Minibinder design against a Deltaproteobacteria SCP2 domain protein

The starting design is a helical minibinder of 77 residues that lays its first and third helices against a largely helical face of the target, an SCP2 sterol-binding domain-containing protein from a Deltaproteobacteria bacterium.

Target sequence: MSTKEEFTDRIFKLIQPSLRVLPRWLEAIGAGVIISTVVEENPELKEELKELGGRVFLFEARDIEKRFYLIIEEEGQIKVLPHWPSPPDVTMRGDIKTLFDLFTGREDADTVFFSRKLEISGDTASAVHLKNILASIY

Starting binder sequence: SEIDVEKYQKIGKKIFKKLMKKLEEGEEDVDEEELEEELEEEGGEDEEVAKEIVEFMVELAKIVKELRKELRKLKKQ

A model of the two together, with the target as the first chain:
Amino acid sequence: MSTKEEFTDRIFKLIQPSLRVLPRWLEAIGAGVIISTVVEENPELKEELKELGGRVFLFEARDIEKRFYLIIEEEGQIKVLPHWPSPPDVTMRGDIKTLFDLFTGREDADTVFFSRKLEISGDTASAVHLKNILASIY
Amino acid sequence: SEIDVEKYQKIGKKIFKKLMKKLEEGEEDVDEEELEEELEEEGGEDEEVAKEIVEFMVELAKIVKELRKELRKLKKQ
């Protein structure tokens, strides 16, 4: 197991108990703050996200029965919300560990996307685009 | 009525950046009450919501500080 894998495993074990008990509104604030900070610190990532500007991604963690919406704005900023008034462009459903591994690069984005661990529906072109963006930063 | 997650996400990011700067400068004690008052003024929510958000941002900042420390070790390899 690589040092990166050991590190991300430690982080996941630290946050996992909280994911089941935190209120959804607080989780969304935390996730949004973390992800937006990463985007702001990575100008190349922000530029790539502009190509997905206006897209709404729904992520569902089936094992803990939670969901969150990732909204990508026209200039590449993001926000995370627990609710959205319209259907999302893309829905991605998997276990929380699968989603964590995808977003942290703990597991290769191509492997996650084409495994049977992740169910994708809706605008698959946008889903593949997000996959390519995630693959480029890890 | 529901908590305005979008508004507090923007304010939370501002607070988080202040926290990260203070923690990286070596400050061990963070004045949580000051941050709570700032959040109450900008957000307009009650004291209890502001307290929960600040406490969570402090915990997140500590985690991110440790994450950055570990990533620096990986880059040296």
């Amino acid at each position: 197991m690589s040092t990166k894998e050991e590190f991300t495993d430690r982080i996941f074990k630290l946050i996992q108990p909280s994911l089941r008990v935190l209120p959804r509104w607080l989780e969304a604030i935390g996730a949004g703050v973390i992800i937006s900070t990463v985007v702001e610190e990575n100008p190349e990532l922000k530029e790539e996200l502009k190509e997905l500007g206006g897209r709404v991604f729904l992520f569902e963690a089936r094992d803990i029965e939670k969901r969150f919406y990732l909204i990508i704005e026209e200039e590449g900023q993001i926000k995370v919300l627990p609710h959205w008034p319209s259907p999302p462009d893309v829905t991605m459903r998997g276990d929380i560990k699968t989603l964590f591994d995808l977003f942290t690069g703990r597991e290769d984005a191509d492997t996650v996307f084409f495994s049977r661990k992740l169910e994708i529906s809706g605008d698959t072109a946008s889903a593949v685009h997000l996959k390519n963006i995630l693959a480029s930063i890890y | 009525s529901e908590i305005d997650v979008e508004k507090y996400q923007k304010i939370g990011k501002k607070i988080f950046k202040k926290l990260m700067k203070k923690l990286e400068e070596g400050e061990e004690d963070v004045d949580e009450e000051e941050l709570e008052e700032e959040l109450e003024e900008e957000g307009g929510e009650d004291e209890e919501v502001a307290k929960e958000i600040v406490e969570f941002m402090v915990e997140l900042a500590k985690i991110v500080k440790e994450l950055r420390k570990e990533l620096r070790k990986l880059k040296k390899q």

The binder's first helix runs from a strand and loop of the target (Lys79 to Pro82) across target Ile29, Val33 and Thr37. Its third helix reaches from target Trp25 to Phe7. All structures and outcomes here come from calculation, and no affinity has been measured. Mutations are in the binder, and each design is compared with the working design, the best so far.

Gln9→His replaces a side chain that hydrogen-bonds to the target backbone at Ala28 and Val80 and touches Gly32 and Lys79. Predicted binding is about the same, and Gln9 stays. The histidine rests against target Ile29 in a shifted pose, where new contacts, such as binder Tyr8 with target Trp25, may offset the lost hydrogen bonds.

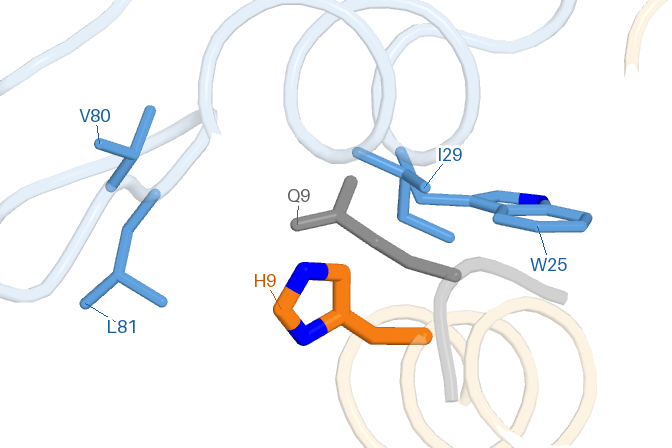
Gln9→His near target Trp25, Ile29, Val80 and Leu81, with the old binder laid onto the new pose; close-ups show the old side chain gray, the new one orange and target residues blue. Only one of the repeated predictions is pictured each time, with dashes for its possible hydrogen bonds; only those that persist from model to model count as bonds in the text.

Gln9→Ala + Leu67→Ile alters the same glutamine and a leucine that lies against target Phe7. The pair is disfavored by the calculation and dropped. The model cannot place this binder with confidence. Alanine may leave a gap, and isoleucine suits a helix less well than leucine, but the effects cannot be separated.

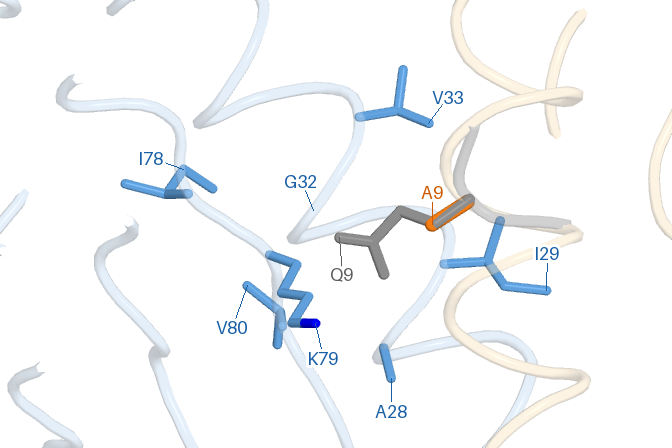
Gln9→Ala, laid onto the earlier pose, near target Ala28, Gly32, Lys79 and Val80.

Glu6→Trp + Glu70→Gln removes two negative charges. Glu6 forms a salt bridge with target Lys79, though it also lies near the like-charged Glu73, and Glu70 touches target Phe7. This design is predicted to bind more weakly and is set aside. Both new residues keep those neighbors, Lys79 and Phe7, but the salt bridge goes, and binder Phe16 leaves target Thr37. Either mutation could be responsible.

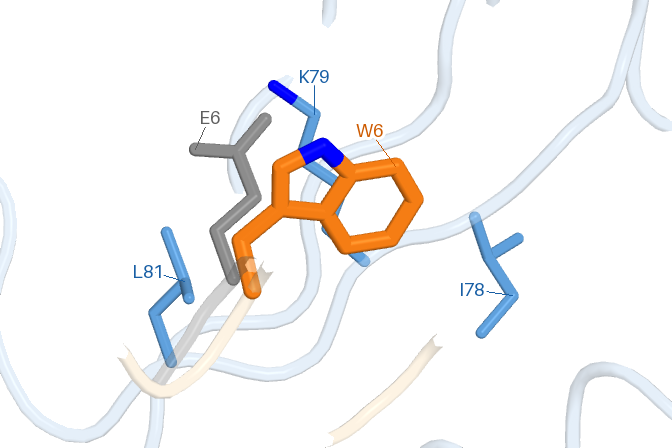
Glu6→Trp beside target Ile78, Lys79 and Leu81.

Arg68→Lys changes the residue that forms a salt bridge with target Glu41. The calculation finds little difference, so arginine remains. Lysine makes no lasting contact with the target, which suggests that this particular bridge is dispensable.

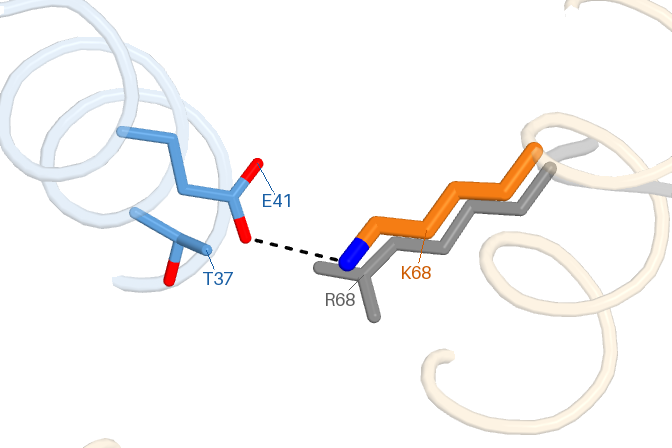
Arg68→Lys with target Thr37 and Glu41.

Gly12→Gln adds a side chain where the glycine only grazes target Val33. It leaves predicted binding essentially unchanged and is not adopted. The pose shifts, and the glutamine meets target Trp25 and Ile29. Gains and losses elsewhere, including the departure of binder Val5 from target Leu81, appear to balance.

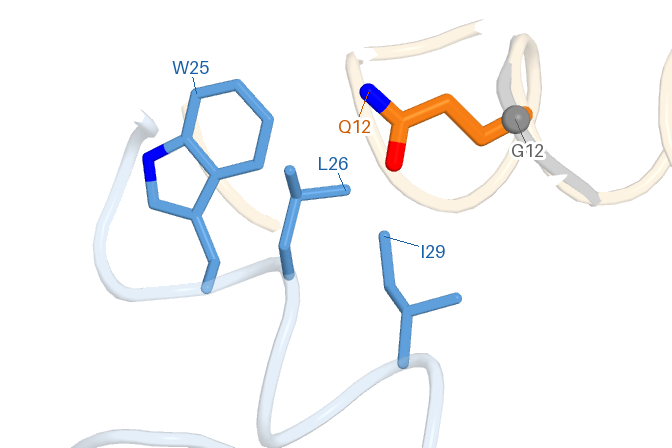
Gly12→Gln near target Trp25, Leu26 and Ile29, with the old binder laid onto the new pose.

Phe56→Leu shrinks a third-helix residue that contacts target Leu22, Leu26 and Gly30. The result is predicted to bind much more tightly and becomes the working design. Of those partners leucine keeps only Leu26, while binder Lys13 now reaches target Val33. The aromatic ring may have been too bulky here, with the smaller hydrophobic side chain letting both helices settle against the target.

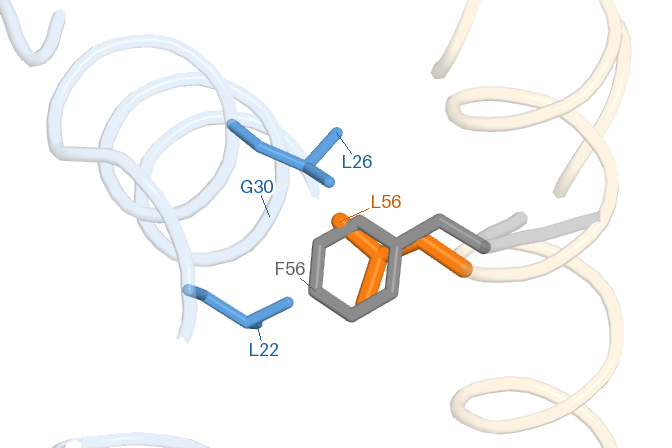
Phe56→Leu with target Leu22, Leu26 and Gly30.

Leu71→Met exchanges a leucine beside target Phe7 for a more flexible side chain. The calculation has no clear preference, and the working design stands. Methionine touches the same ring, so the two hydrophobic residues seem interchangeable.

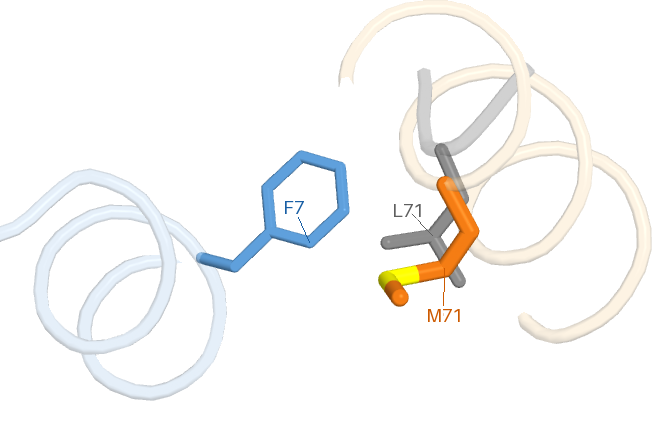
Leu71→Met beside target Phe7.

Glu6→Met + Ile53→Asp changes the partner of target Lys79 and an isoleucine that sits against target Trp25 and Ile29. This is a far poorer predicted binder and is discarded. No reliable pose emerges. Burying an aspartate against hydrophobic side chains is a plausible cause, since it must shed water with no charge partner to compensate, but losing Glu6 may also contribute.

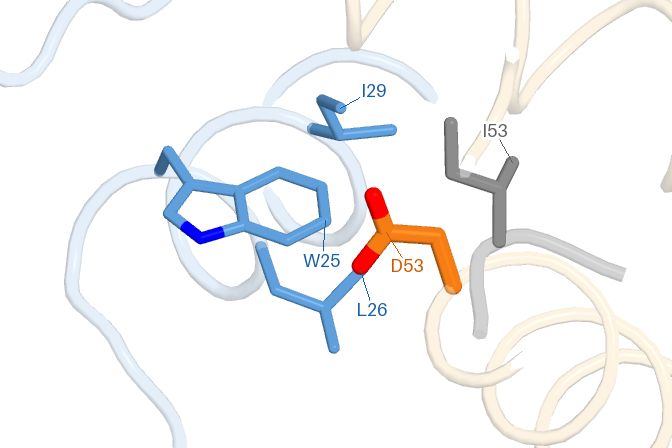
Ile53→Asp, laid onto the earlier pose, near target Trp25, Leu26 and Ile29.

Arg68→Ile returns to the salt bridge with target Glu41, this time with a branched hydrophobic residue. The calculation disfavors it, and Arg68 is retained. Isoleucine has no persistent target contact. Lysine also lost the bridge, without a penalty, so the difference may lie in keeping a positive charge near Glu41 or a polar, helix-friendly residue at this position.

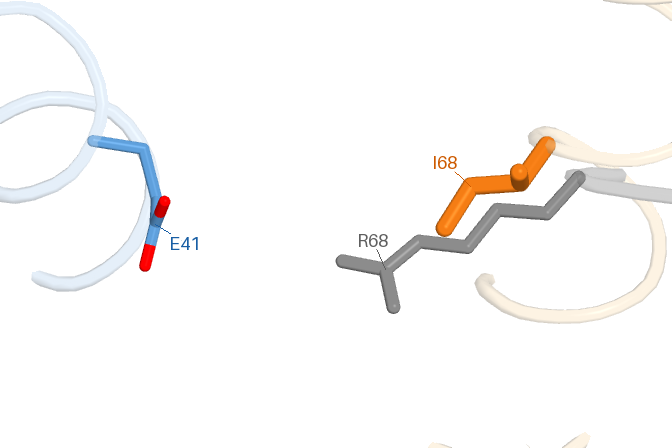
Arg68→Ile near target Glu41.

Glu70→Leu puts a hydrophobic side chain in place of the glutamate that touches target Phe7. The design is predicted to bind more weakly and goes no further. Leucine still meets Phe7, and the contacts offer no explanation for the decline.

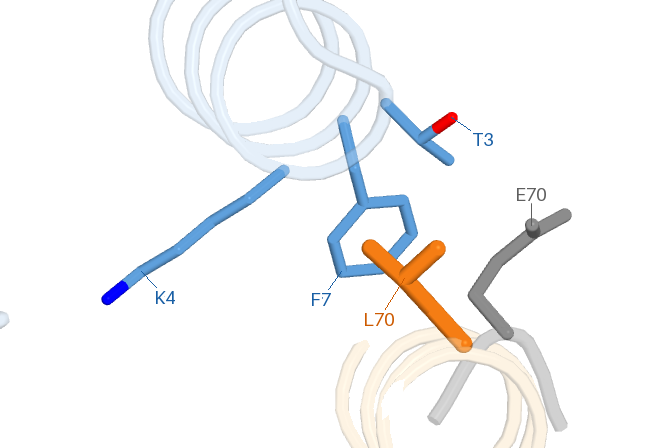
Glu70→Leu near target Thr3, Lys4 and Phe7, with the old binder laid onto the new pose.

Val49→Arg replaces a small hydrophobic residue resting on target Trp25. It yields a poorer predicted binder, so valine stays. Arginine also lies against the tryptophan. Although arginine can pair well with aromatic rings, a long charged side chain probably fits this spot less well than a compact nonpolar one.

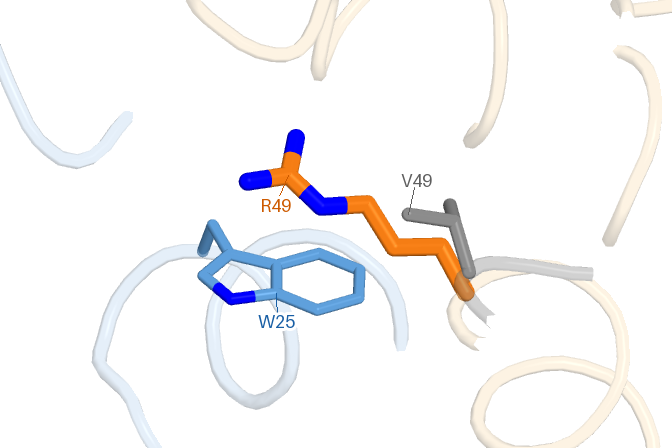
Val49→Arg against target Trp25.

Gly12→Arg + Lys17→His alters the glycine near target Val33 and a lysine that forms a salt bridge with target Glu40. The combination is strongly disfavored by the calculation and is abandoned. Its placement on the target is too uncertain to read contacts from. Glutamine was tolerated at position 12, so simply adding a side chain is unlikely to be the cause. Arginine's length and charge, the removal of Lys17, or both could be.

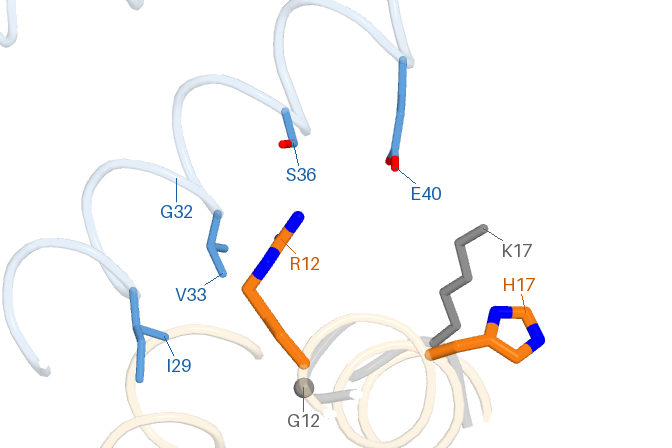
Gly12→Arg + Lys17→His near target Ile29, Gly32, Val33, Ser36 and Glu40.

Lys13→Leu replaces another lysine that pairs with target Glu40 and also touches Val33. The new design is predicted to bind more tightly and takes over as the working design. Leucine contacts target Val33 and Ser36, while binder Tyr8 loses touch with target Ile29. Hydrophobic cover here seems worth more than the salt bridge, perhaps because binder Lys17 still pairs with Glu40.

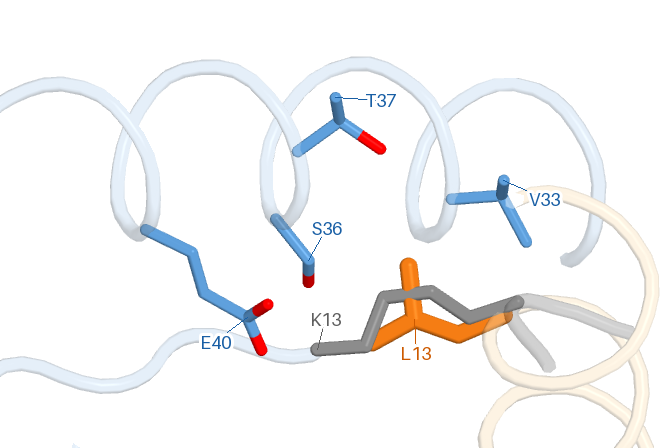
Lys13→Leu with target Val33, Ser36, Thr37 and Glu40.

Gln9→Tyr puts a large ring where the glutamine hydrogen-bonds to the backbone of target Ala28 and Val80 and now touches Ile29 and Gly32. The variant is predicted to bind far more weakly and is not kept. Tyrosine bonds to the Val80 backbone and contacts target Ala28, Ile29, Leu81 and Pro82, but the pose moves. Binder Glu6 parts from target Lys79, and binder Leu13 from target Val33. The smaller histidine also shifted the pose, at no predicted cost, so tyrosine's bulk may force a less favorable arrangement despite its added contacts.

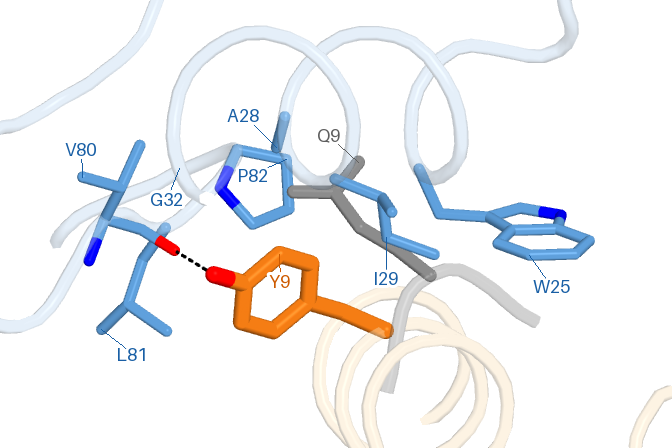
Gln9→Tyr among target Ala28, Ile29, Val80, Leu81 and Pro82, with the old binder laid onto the new pose.

Ile53→Val + Leu71→Met trims the isoleucine against target Trp25 and Ile29 and swaps a leucine that by now has no consistent target contact. The calculation favors the pair, and both mutations enter the working design. Valine keeps Ile29, binder Glu52 gains a contact with target Leu26, and methionine stays clear of the target. Leu71→Met alone made little difference in an earlier background, so valine is the likelier source, possibly by letting the helix sit closer.

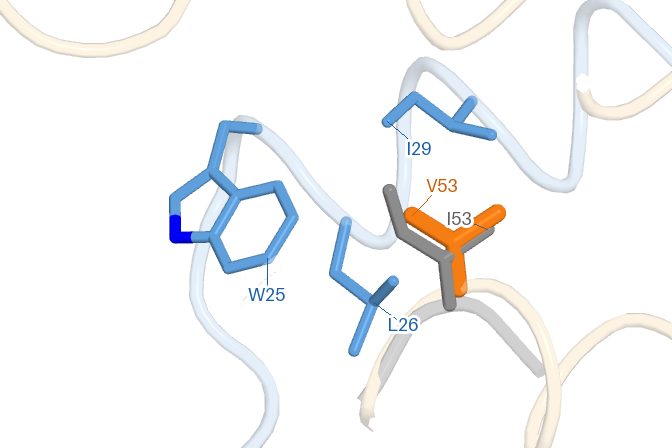
Ile53→Val with target Trp25, Leu26 and Ile29.

Phe16→Met removes a ring that spans target Val33, Ile34 and Thr37. This design is a poorer predicted binder, and Phe16 is retained. Methionine reaches only Val33. Binder Leu13 slides from target Val33 to Thr37, and the salt bridge from binder Lys17 to target Glu40 disappears. The broad ring probably both covers this patch and holds its neighbors in position.

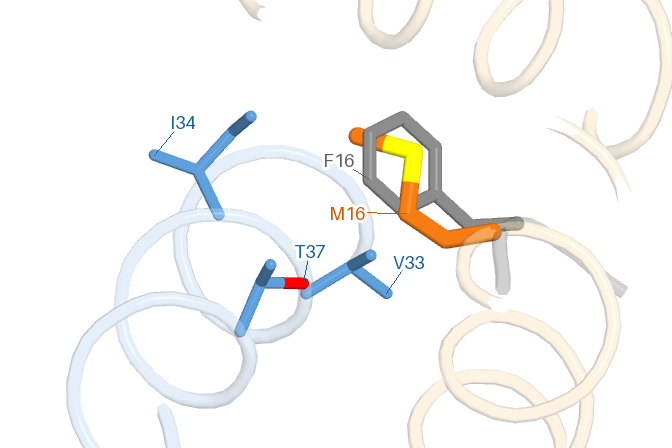
Phe16→Met with target Val33, Ile34 and Thr37.

Leu74→Val shortens a residue near the binder's C-terminus that touches target Thr3. Predicted binding hardly moves, and leucine stays. Valine keeps the contact, suggesting that this edge tolerates either size.

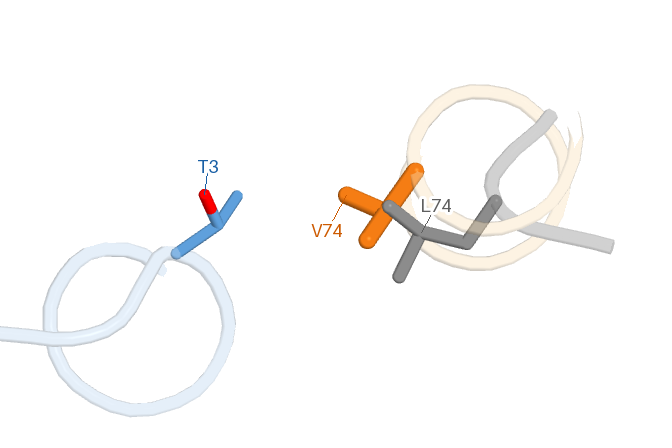
Leu74→Val beside target Thr3.

Glu66→Arg reverses the charge of a residue that only brushes target Phe7. The calculation rates it about level with the working design, which is kept. Arginine forms no stable target contact, so the charge here probably matters little.

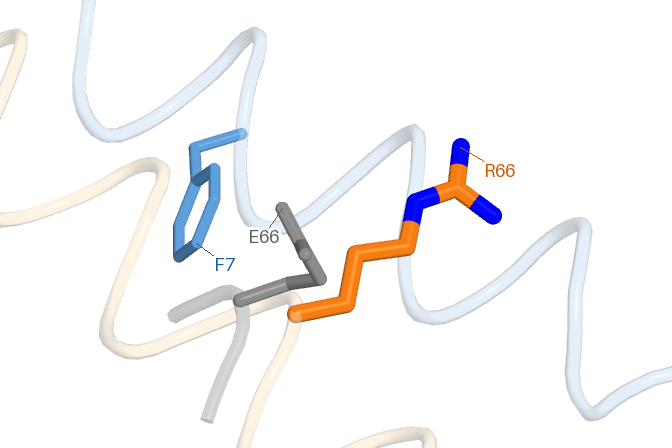
Glu66→Arg near target Phe7.

The best design overall carries Lys13→Leu + Ile53→Val + Phe56→Leu + Leu71→Met. It is predicted to bind much more tightly than the starting design, and its interface is modelled with confidence.

Final binder sequence: SEIDVEKYQKIGLKIFKKLMKKLEEGEEDVDEEELEEELEEEGGEDEEVAKEVVELMVELAKIVKELRKEMRKLKKQ

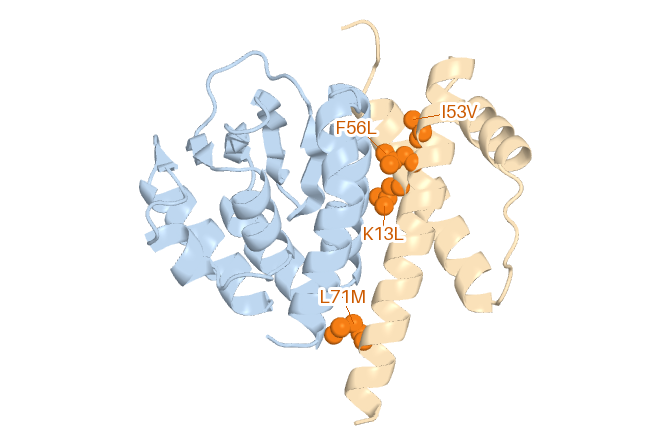
The final complex, with the target pale blue, the binder pale orange and side chains that differ from the start as orange spheres.

The predictions favor hydrophobic side chains of well-matched size along the target surface from Trp25 to Thr37. On the binder's third helix they favor Leu56 against target Leu26, Val49 against Trp25 and probably Val53 against Ile29. Binder Met57 and Leu60, neither varied, continue this surface toward target Val33 and Ile34. On the first helix they favor Leu13 over target Val33 and Ser36, the aromatic Phe16 beside it, and Gln9 bonded to the target backbone, although histidine is tolerated there.

Around this core, the calculation supports keeping binder Glu70 and a basic residue at position 68. Binder Glu6 and Lys17, paired with target Lys79 and Glu40, are prudent to keep, though neither was changed alone. Binder positions 66, 71 and 74 were indifferent to the mutations tried. The predictions argue against bulky rings at binder positions 9 and 56, against charge at 49 and probably 53, and against assuming that more contacts make a better fit.